Client: A histidine, the second of an adjacent pair, sits on a helix in the site this nanobody covers. The target is a DUF7344 domain-containing protein from Natronoarchaeum.

Target sequence: MSVTRFADDRALSEATLTSVVDPRRRAVLAALQGEQTVVDRRDLAAKVAAVENDAAPAAVEADAVDDVLLTLHHVHLPKLDDAGYLTYDTEENEIEPRTADVGEPPLLAEF

Starting nanobody: DVQLVESGGGLVQAGGSLGLSCAASGTFTDRIIVGWYRQAPGKQREMVATSGGRSPPLYADSAKGRFTISRDNAKNTVYLQMNSLKPEDTAVYYCNYVRLLSSTSSQRYWGQGTQVTVSS

How does the binder meet that histidine?

Consultant: That is target H74, numbering sequentially along each chain rather than by an antibody scheme. Binder I33 in CDR1 rests against it, while T50, S55 and the G52 backbone in CDR2 hydrogen-bond to it. CDR3 reaches target D22, R24 and D67. All structures and binding outcomes here are computed, with no measurements behind them.

Client: Is the binder mutation S55→R expected to enhance or reduce affinity?

Consultant: It is expected to reduce it. Serine hydrogen-bonds to target H74 and the backbone of H73. Arginine trades those bonds for contact with target P78 and a salt bridge to D82, and binder P56 leaves target T90. The new charge pair apparently cannot replace serine's close fit.

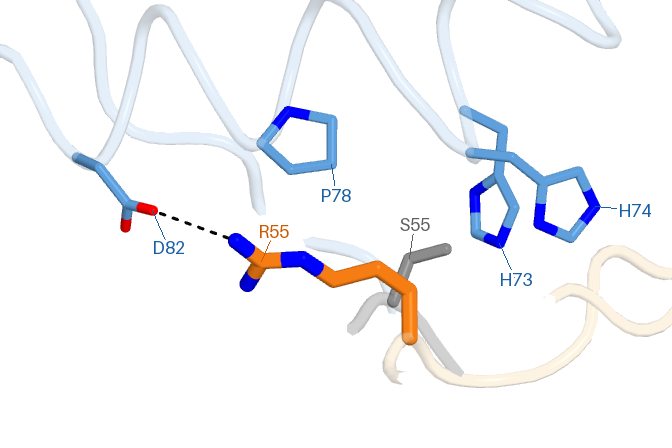
S55→R beside target H73, H74, P78 and D82, with the old side chain gray, the new one orange and target residues blue. The close-ups each come from a single predicted structure, whose polar contacts are dashed; the text follows the consensus of the predictions, so the two can differ.

Client: Would you expect G53→S to help this binder engage the target?

Consultant: Yes, it is predicted to help, and this mutant becomes the running best. The CDR2 glycine only grazes target H74, and serine has no lasting contact, but neighboring binder R54 now lies against target P78 and K79. The benefit may be indirect, with serine restricting a flexible loop.

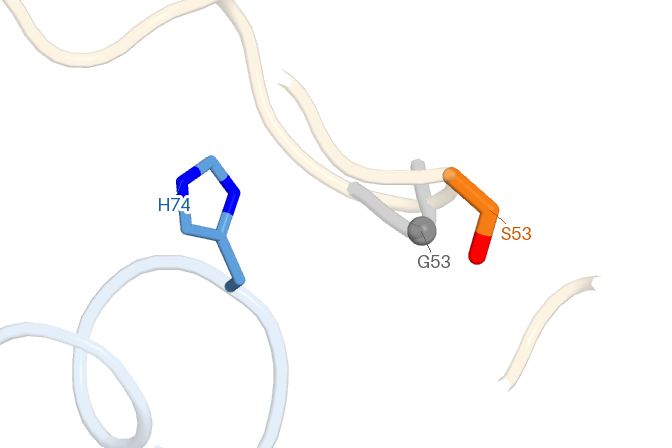
G53→S shown with target H74.

Client: How does L58→M look for binding?

Consultant: Unremarkable, with predicted binding about unchanged, so it is set aside. This CDR2 leucine touches target L69 and H73. Flexible methionine touches target R41, L70 and H73, and binder V98 also meets target L70. It looks like an even exchange of packing.

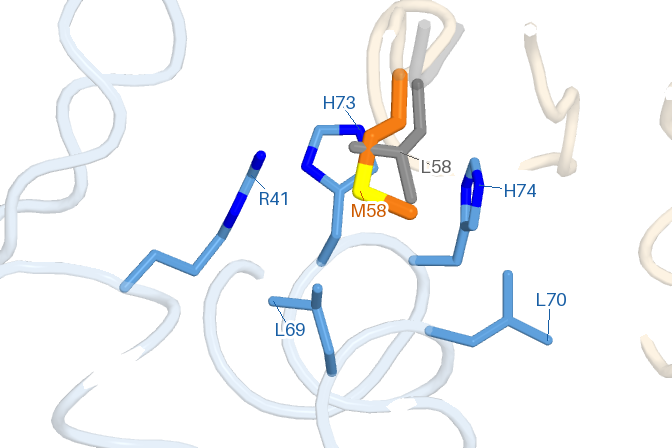
L58→M among target R41, L69, L70, H73 and H74.

Client: Is the L58→M/R108→K mutant a stronger or weaker binder than the running best?

Consultant: Stronger, by prediction, and both mutations carry forward. Methionine repeats its contacts, and lysine in CDR3 preserves arginine's salt bridge to target D67. Binder R31 and L100 also gain target F111. Since methionine alone is neutral, lysine seems to make the difference, by itself or in combination.

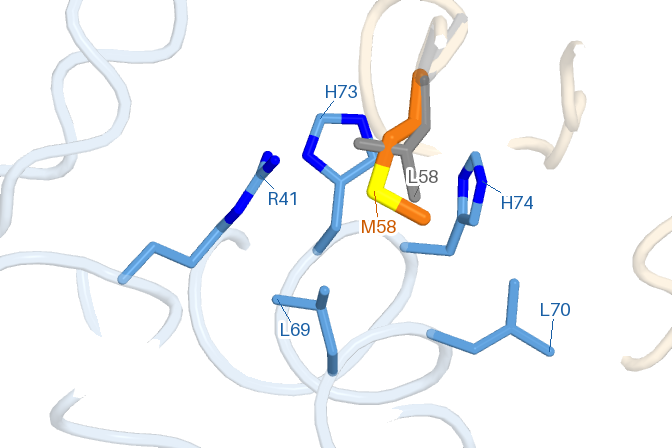
L58→M from the double mutant, with target R41, L69, L70, H73 and H74.

Client: Does P56→F help or hurt?

Consultant: Neither, in the model, so proline stays. Both residues lean on target T90 and hydrogen-bond to H73 through the CDR2 backbone, which may explain the tolerance. Binder S55 regains target H74, while binder R31 and R54 lose their packing.

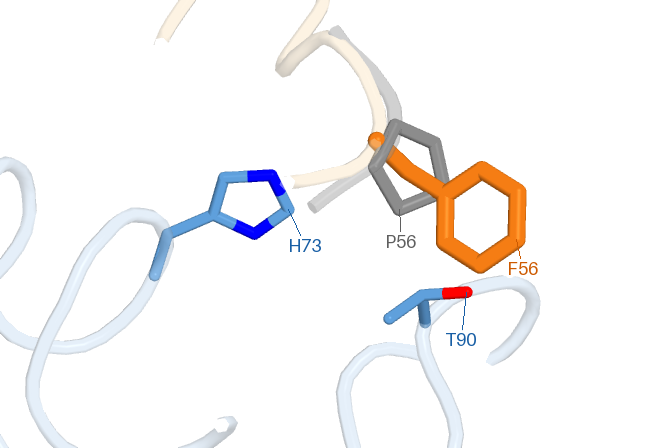
P56→F beside target H73 and T90.

Client: Is S55→A/M58→F expected to raise or lower affinity?

Consultant: It is expected to lower it sharply. Alanine still touches target H73 but has no hydroxyl to bond with its backbone. Phenylalanine keeps target R41 and H73 while exchanging L70 for L69, and binder R31 and L100 leave target F111. The missing bond is a plausible cause, though the rigid ring could contribute.

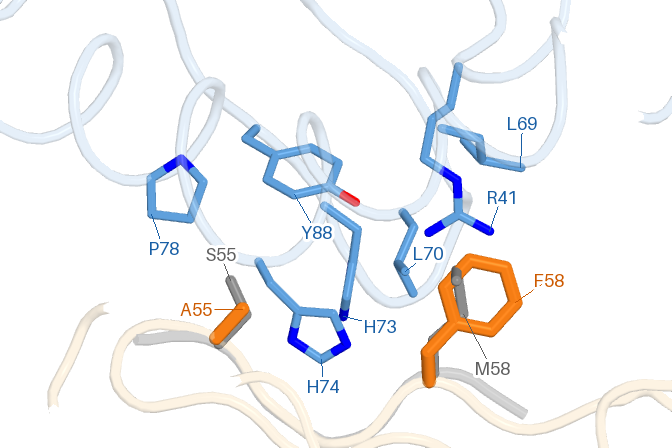
S55→A/M58→F with target R41, L69, L70, H73, H74, P78 and Y88.

Client: Would you expect S103→M to help engagement?

Consultant: No, it is predicted to hinder it. This CDR3 serine hydrogen-bonds to target D22, bonds through its backbone to R24 and touches F111. Methionine merely rests on target P23, and binder L100 loses target F111. A small hydroxyl probably suits this charged patch better than a long nonpolar chain.

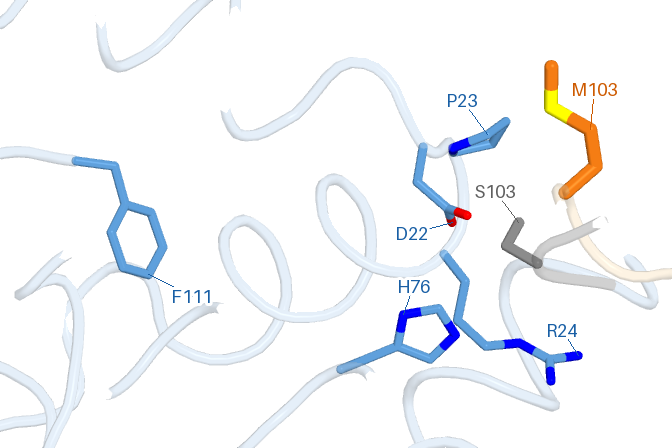
S103→M near target D22, P23, R24, H76 and F111.

Client: How does R31→H/S55→F look for binding?

Consultant: Very poor; predicted binding deteriorates greatly. Histidine in CDR1 loses arginine's contact with target F111. Phenylalanine gives up the bond to target H73 and lies against P78, Y88 and T90, while binder R54 and P56 lose their packing. The ring may displace its neighbors, but the two mutations' effects cannot be separated.

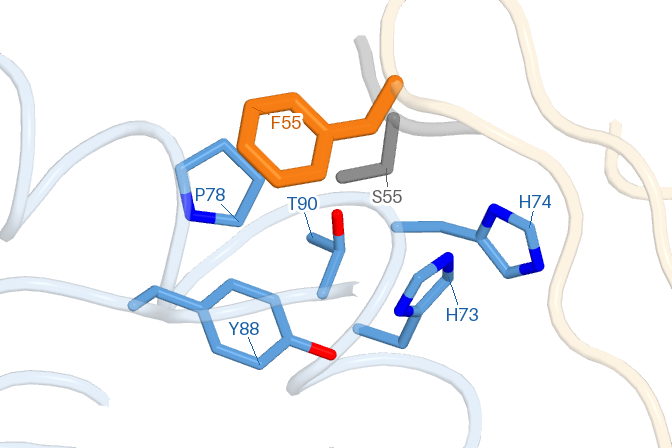
S55→F with target H73, H74, P78, Y88 and T90.

Client: Is the R54→L mutant stronger or weaker than the running best?

Consultant: Neither; it is modelled about on par and is not kept. Leucine covers target P78 and K79 as arginine does, without placing a positive charge beside that lysine. However, binder R31 and L100 lose target F111, perhaps offsetting the relief.

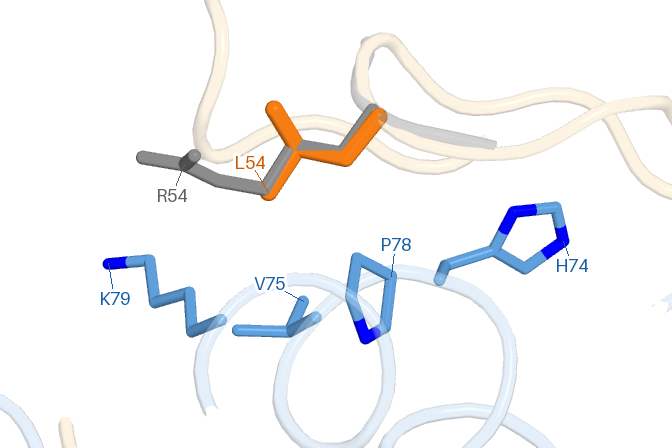
R54→L beside target H74, V75, P78 and K79.

Client: Does R54→L/T104→P help or hurt?

Consultant: It helps, according to the prediction, and becomes the running best. Leucine again covers target P78 and K79. In CDR3, threonine rests on target R24, whereas proline only brushes R24 and E52. Binder D30 gains a salt bridge to target K79, and binder I33 adds target T71 and V75, although M58 loses target R41, and binder R31 and L100 lose target F111. Leucine alone is neutral, so proline may tip the balance by stiffening its loop.

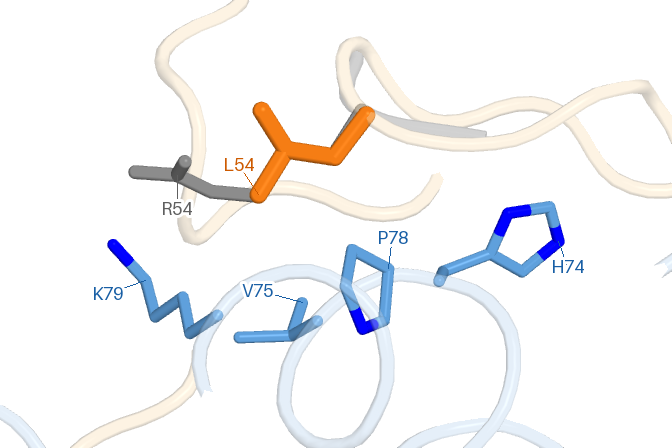
R54→L from the double mutant, with target H74, V75, P78 and K79.

Client: Is S55→D/S102→P expected to enhance or reduce affinity?

Consultant: It is expected to reduce it. Aspartate loses serine's hold on target H73, and proline in CDR3 loses a faint contact with target D22 and P23. The new contacts of binder D30 and I33 vanish too. A charged carboxylate cannot donate a hydrogen bond as serine can, which may matter, though proline could share the blame.

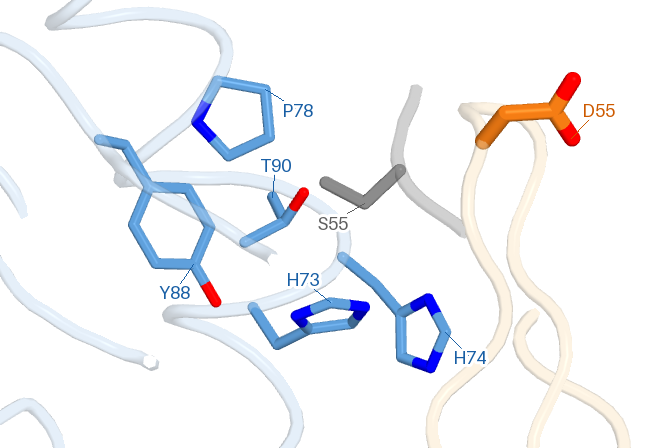
S55→D near target H73, H74, P78, Y88 and T90.

Client: Would you expect I33→Q/G52→P to help the binder engage?

Consultant: No, it is predicted to hinder engagement severely. Isoleucine spans target L70, T71, H74 and V75, and glycine's backbone bonds to H74. The mutant cannot be placed reliably, so its contacts are unknown. Glutamine brings polarity to a largely nonpolar patch, and proline constrains the backbone and removes its amide hydrogen; either could be disruptive.

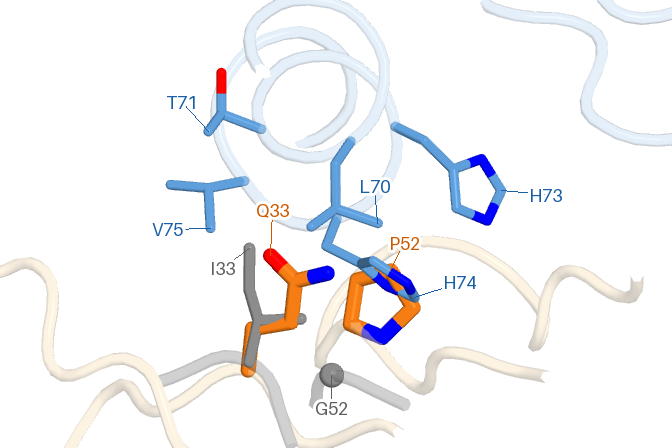
I33→Q/G52→P laid onto the earlier design's pose, with target L70, T71, H73, H74 and V75.

Client: How does T50→D look for binding?

Consultant: Unremarkable, with computed binding much the same, so threonine stays. Aspartate retains contact with target L70 and a hydrogen bond to H74, losing only the packing against that histidine. The polar bond may count for more than the exact shape.

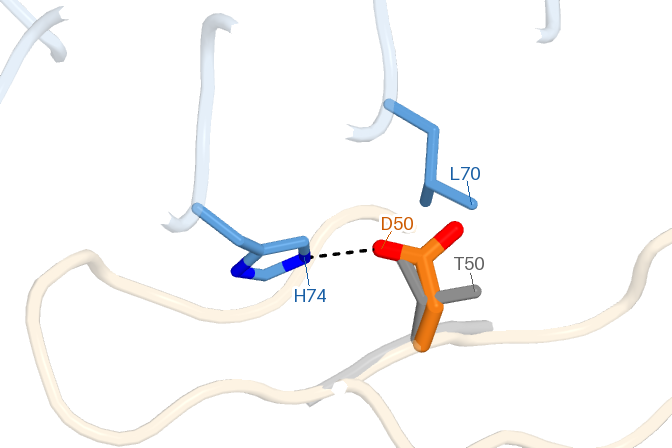
T50→D beside target L70 and H74.

Client: Is the R31→Y mutant a stronger or weaker binder?

Consultant: Neither; it is predicted to roughly match the running best, which stands. Arginine just skims target V75, while tyrosine settles against V75 and K79. Binder I33 meanwhile loses target T71, so the gain in packing may be cancelled nearby.

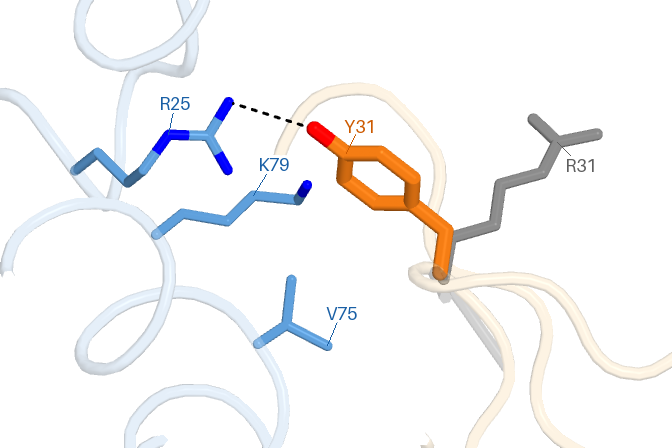
R31→Y with target R25, V75 and K79.

Client: Does S102→T help or hurt?

Consultant: Neither, as modelled, and serine remains. It lightly touches target D22 and P23, whereas threonine, with its extra methyl group, sits more firmly on P23. That contact seems too minor to matter.

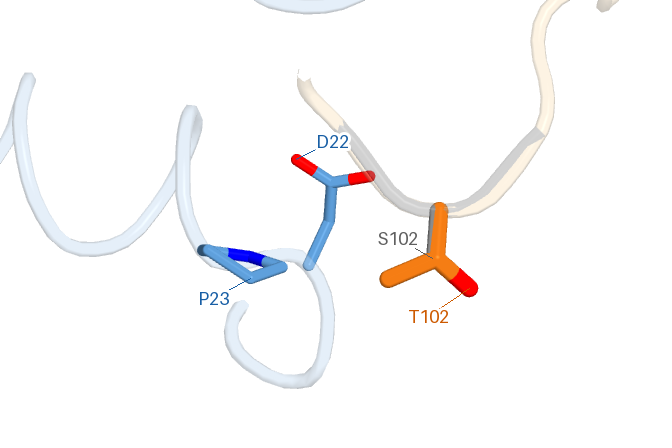
S102→T beside target D22 and P23.

Client: Is L54→F expected to raise or lower affinity?

Consultant: It is expected to do neither, so leucine stays. The larger ring keeps target P78 and K79 and adds V75. But binder I33 loses that same valine, and binder D30 loses its salt bridge to target K79, suggesting that contact is simply redistributed.

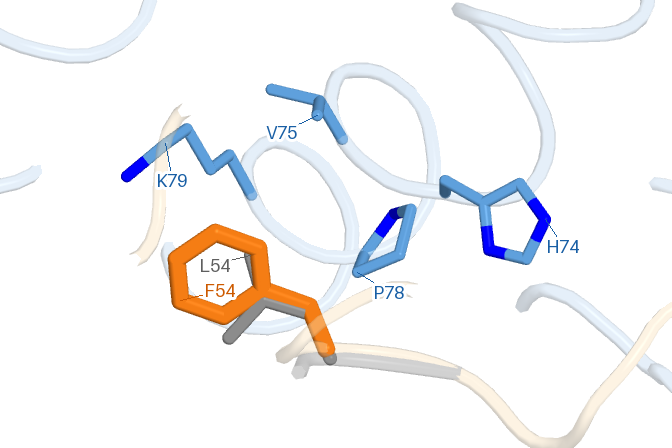
L54→F among target H74, V75, P78 and K79.

Client: Would you expect T50→I/S103→R to help engagement?

Consultant: No, predicted engagement is far worse. Threonine hydrogen-bonds to target H74, and serine now bonds to target D22 and H76 while touching R24. No dependable bound arrangement emerges for the mutant, so any explanation is tentative. Isoleucine lacks the hydroxyl, and arginine would bring bulk and positive charge close to target R24.

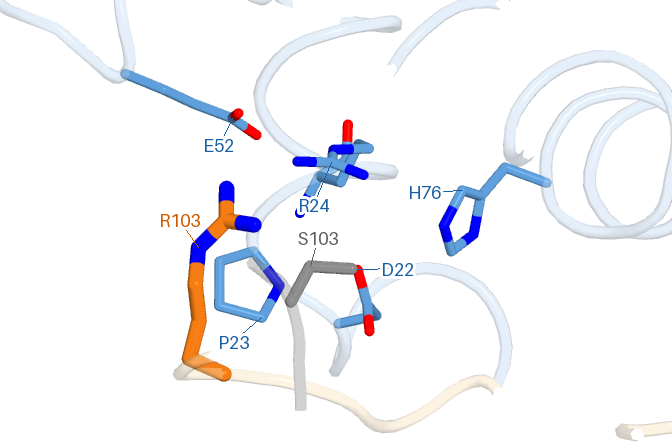
S103→R laid onto the earlier design's pose, with target D22, P23, R24, E52 and H76.

Client: How does I33→L/P56→E look for binding?

Consultant: Poor; modelled binding deteriorates. Leucine keeps target H74 but loses L70, T71 and V75. Glutamate preserves the backbone bond to target H73 but leaves T90, and binder L100 loses target T71. Isoleucine's branching near the backbone may fit this helix better, although glutamate could also be responsible.

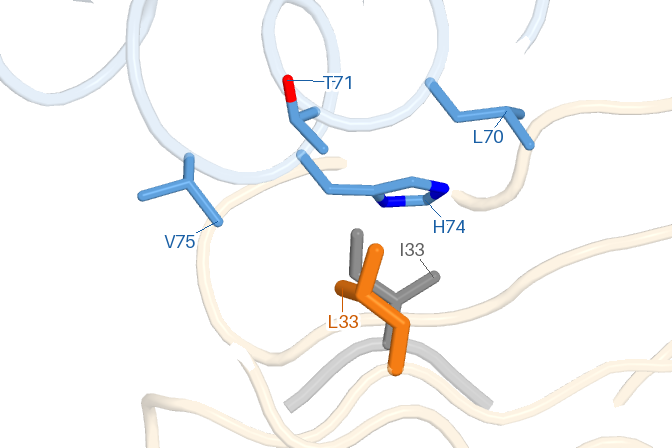
I33→L with target L70, T71, H74 and V75.

Client: Is the L54→A/P56→L mutant stronger or weaker than the running best?

Consultant: About on par in the prediction, so neither mutation is kept. Alanine loses target P78 and K79, while leucine preserves proline's contacts with target H73 and T90. Binder S55 regains target H74, but binder D30 loses its salt bridge and I33 loses target T71 and V75. The contacts do not readily explain why these losses cost so little.

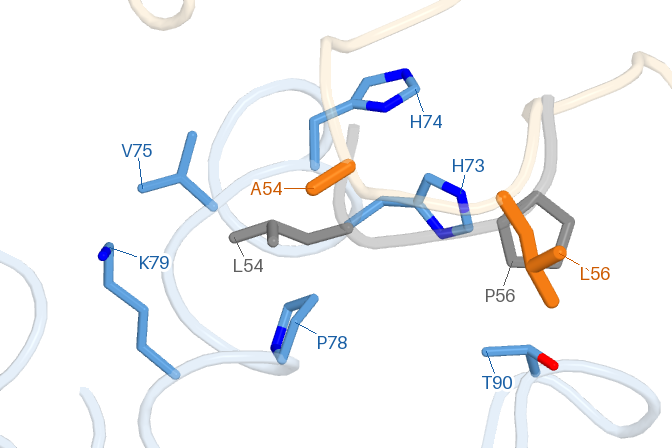
L54→A/P56→L with target H73, H74, V75, P78, K79 and T90.

Client: Which design comes out best overall?

Consultant: The one carrying G53→S/R54→L/L58→M/T104→P/R108→K. It is predicted to bind far better than the starting nanobody, and its interface is modelled with confidence.

Its sequence is: DVQLVESGGGLVQAGGSLGLSCAASGTFTDRIIVGWYRQAPGKQREMVATSGSLSPPMYADSAKGRFTISRDNAKNTVYLQMNSLKPEDTAVYYCNYVRLLSSPSSQKYWGQGTQVTVSS

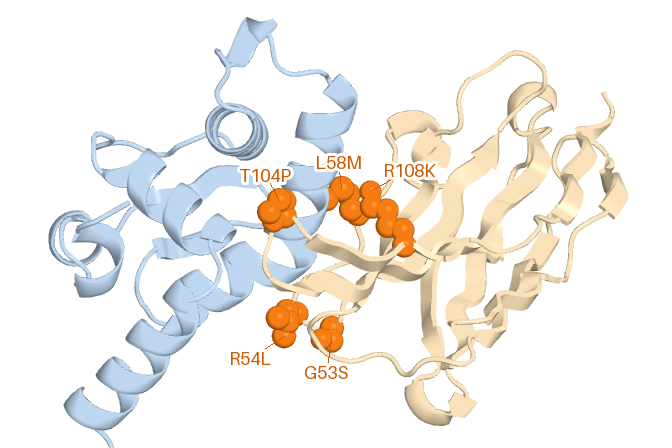
The whole final complex, with the target pale blue, the binder pale orange and side chains that differ from the start as orange spheres.

Client: What does this target want from a binder?

Consultant: The predictions favor small polar residues making close hydrogen bonds, surrounded by nonpolar packing. Binder S55 and the P56 backbone hold target H73, binder T50 and the G52 backbone hold target H74, and binder S103 bonds to target D22 and H76. Around them, binder I33, M58 and L100 cover the target helix from L69 to V75, and binder L54 covers target P78 and K79. Binder D30 and K108 supply opposite charges for target K79 and D67, respectively.

They also favor serine at binder position 53 and, alongside L54, proline at 104, which hardly contact the target and may shape the loops. Binder positions 54 and 56 accept varied nonpolar side chains, and 50 accepts aspartate, but extra packing at 31, 54 or 102 brings no predicted gain.

They argue against replacing binder S55 or S103, since every mutant that does so fares worse. Keeping binder I33 and G52 also looks prudent, though that evidence comes only from paired mutations.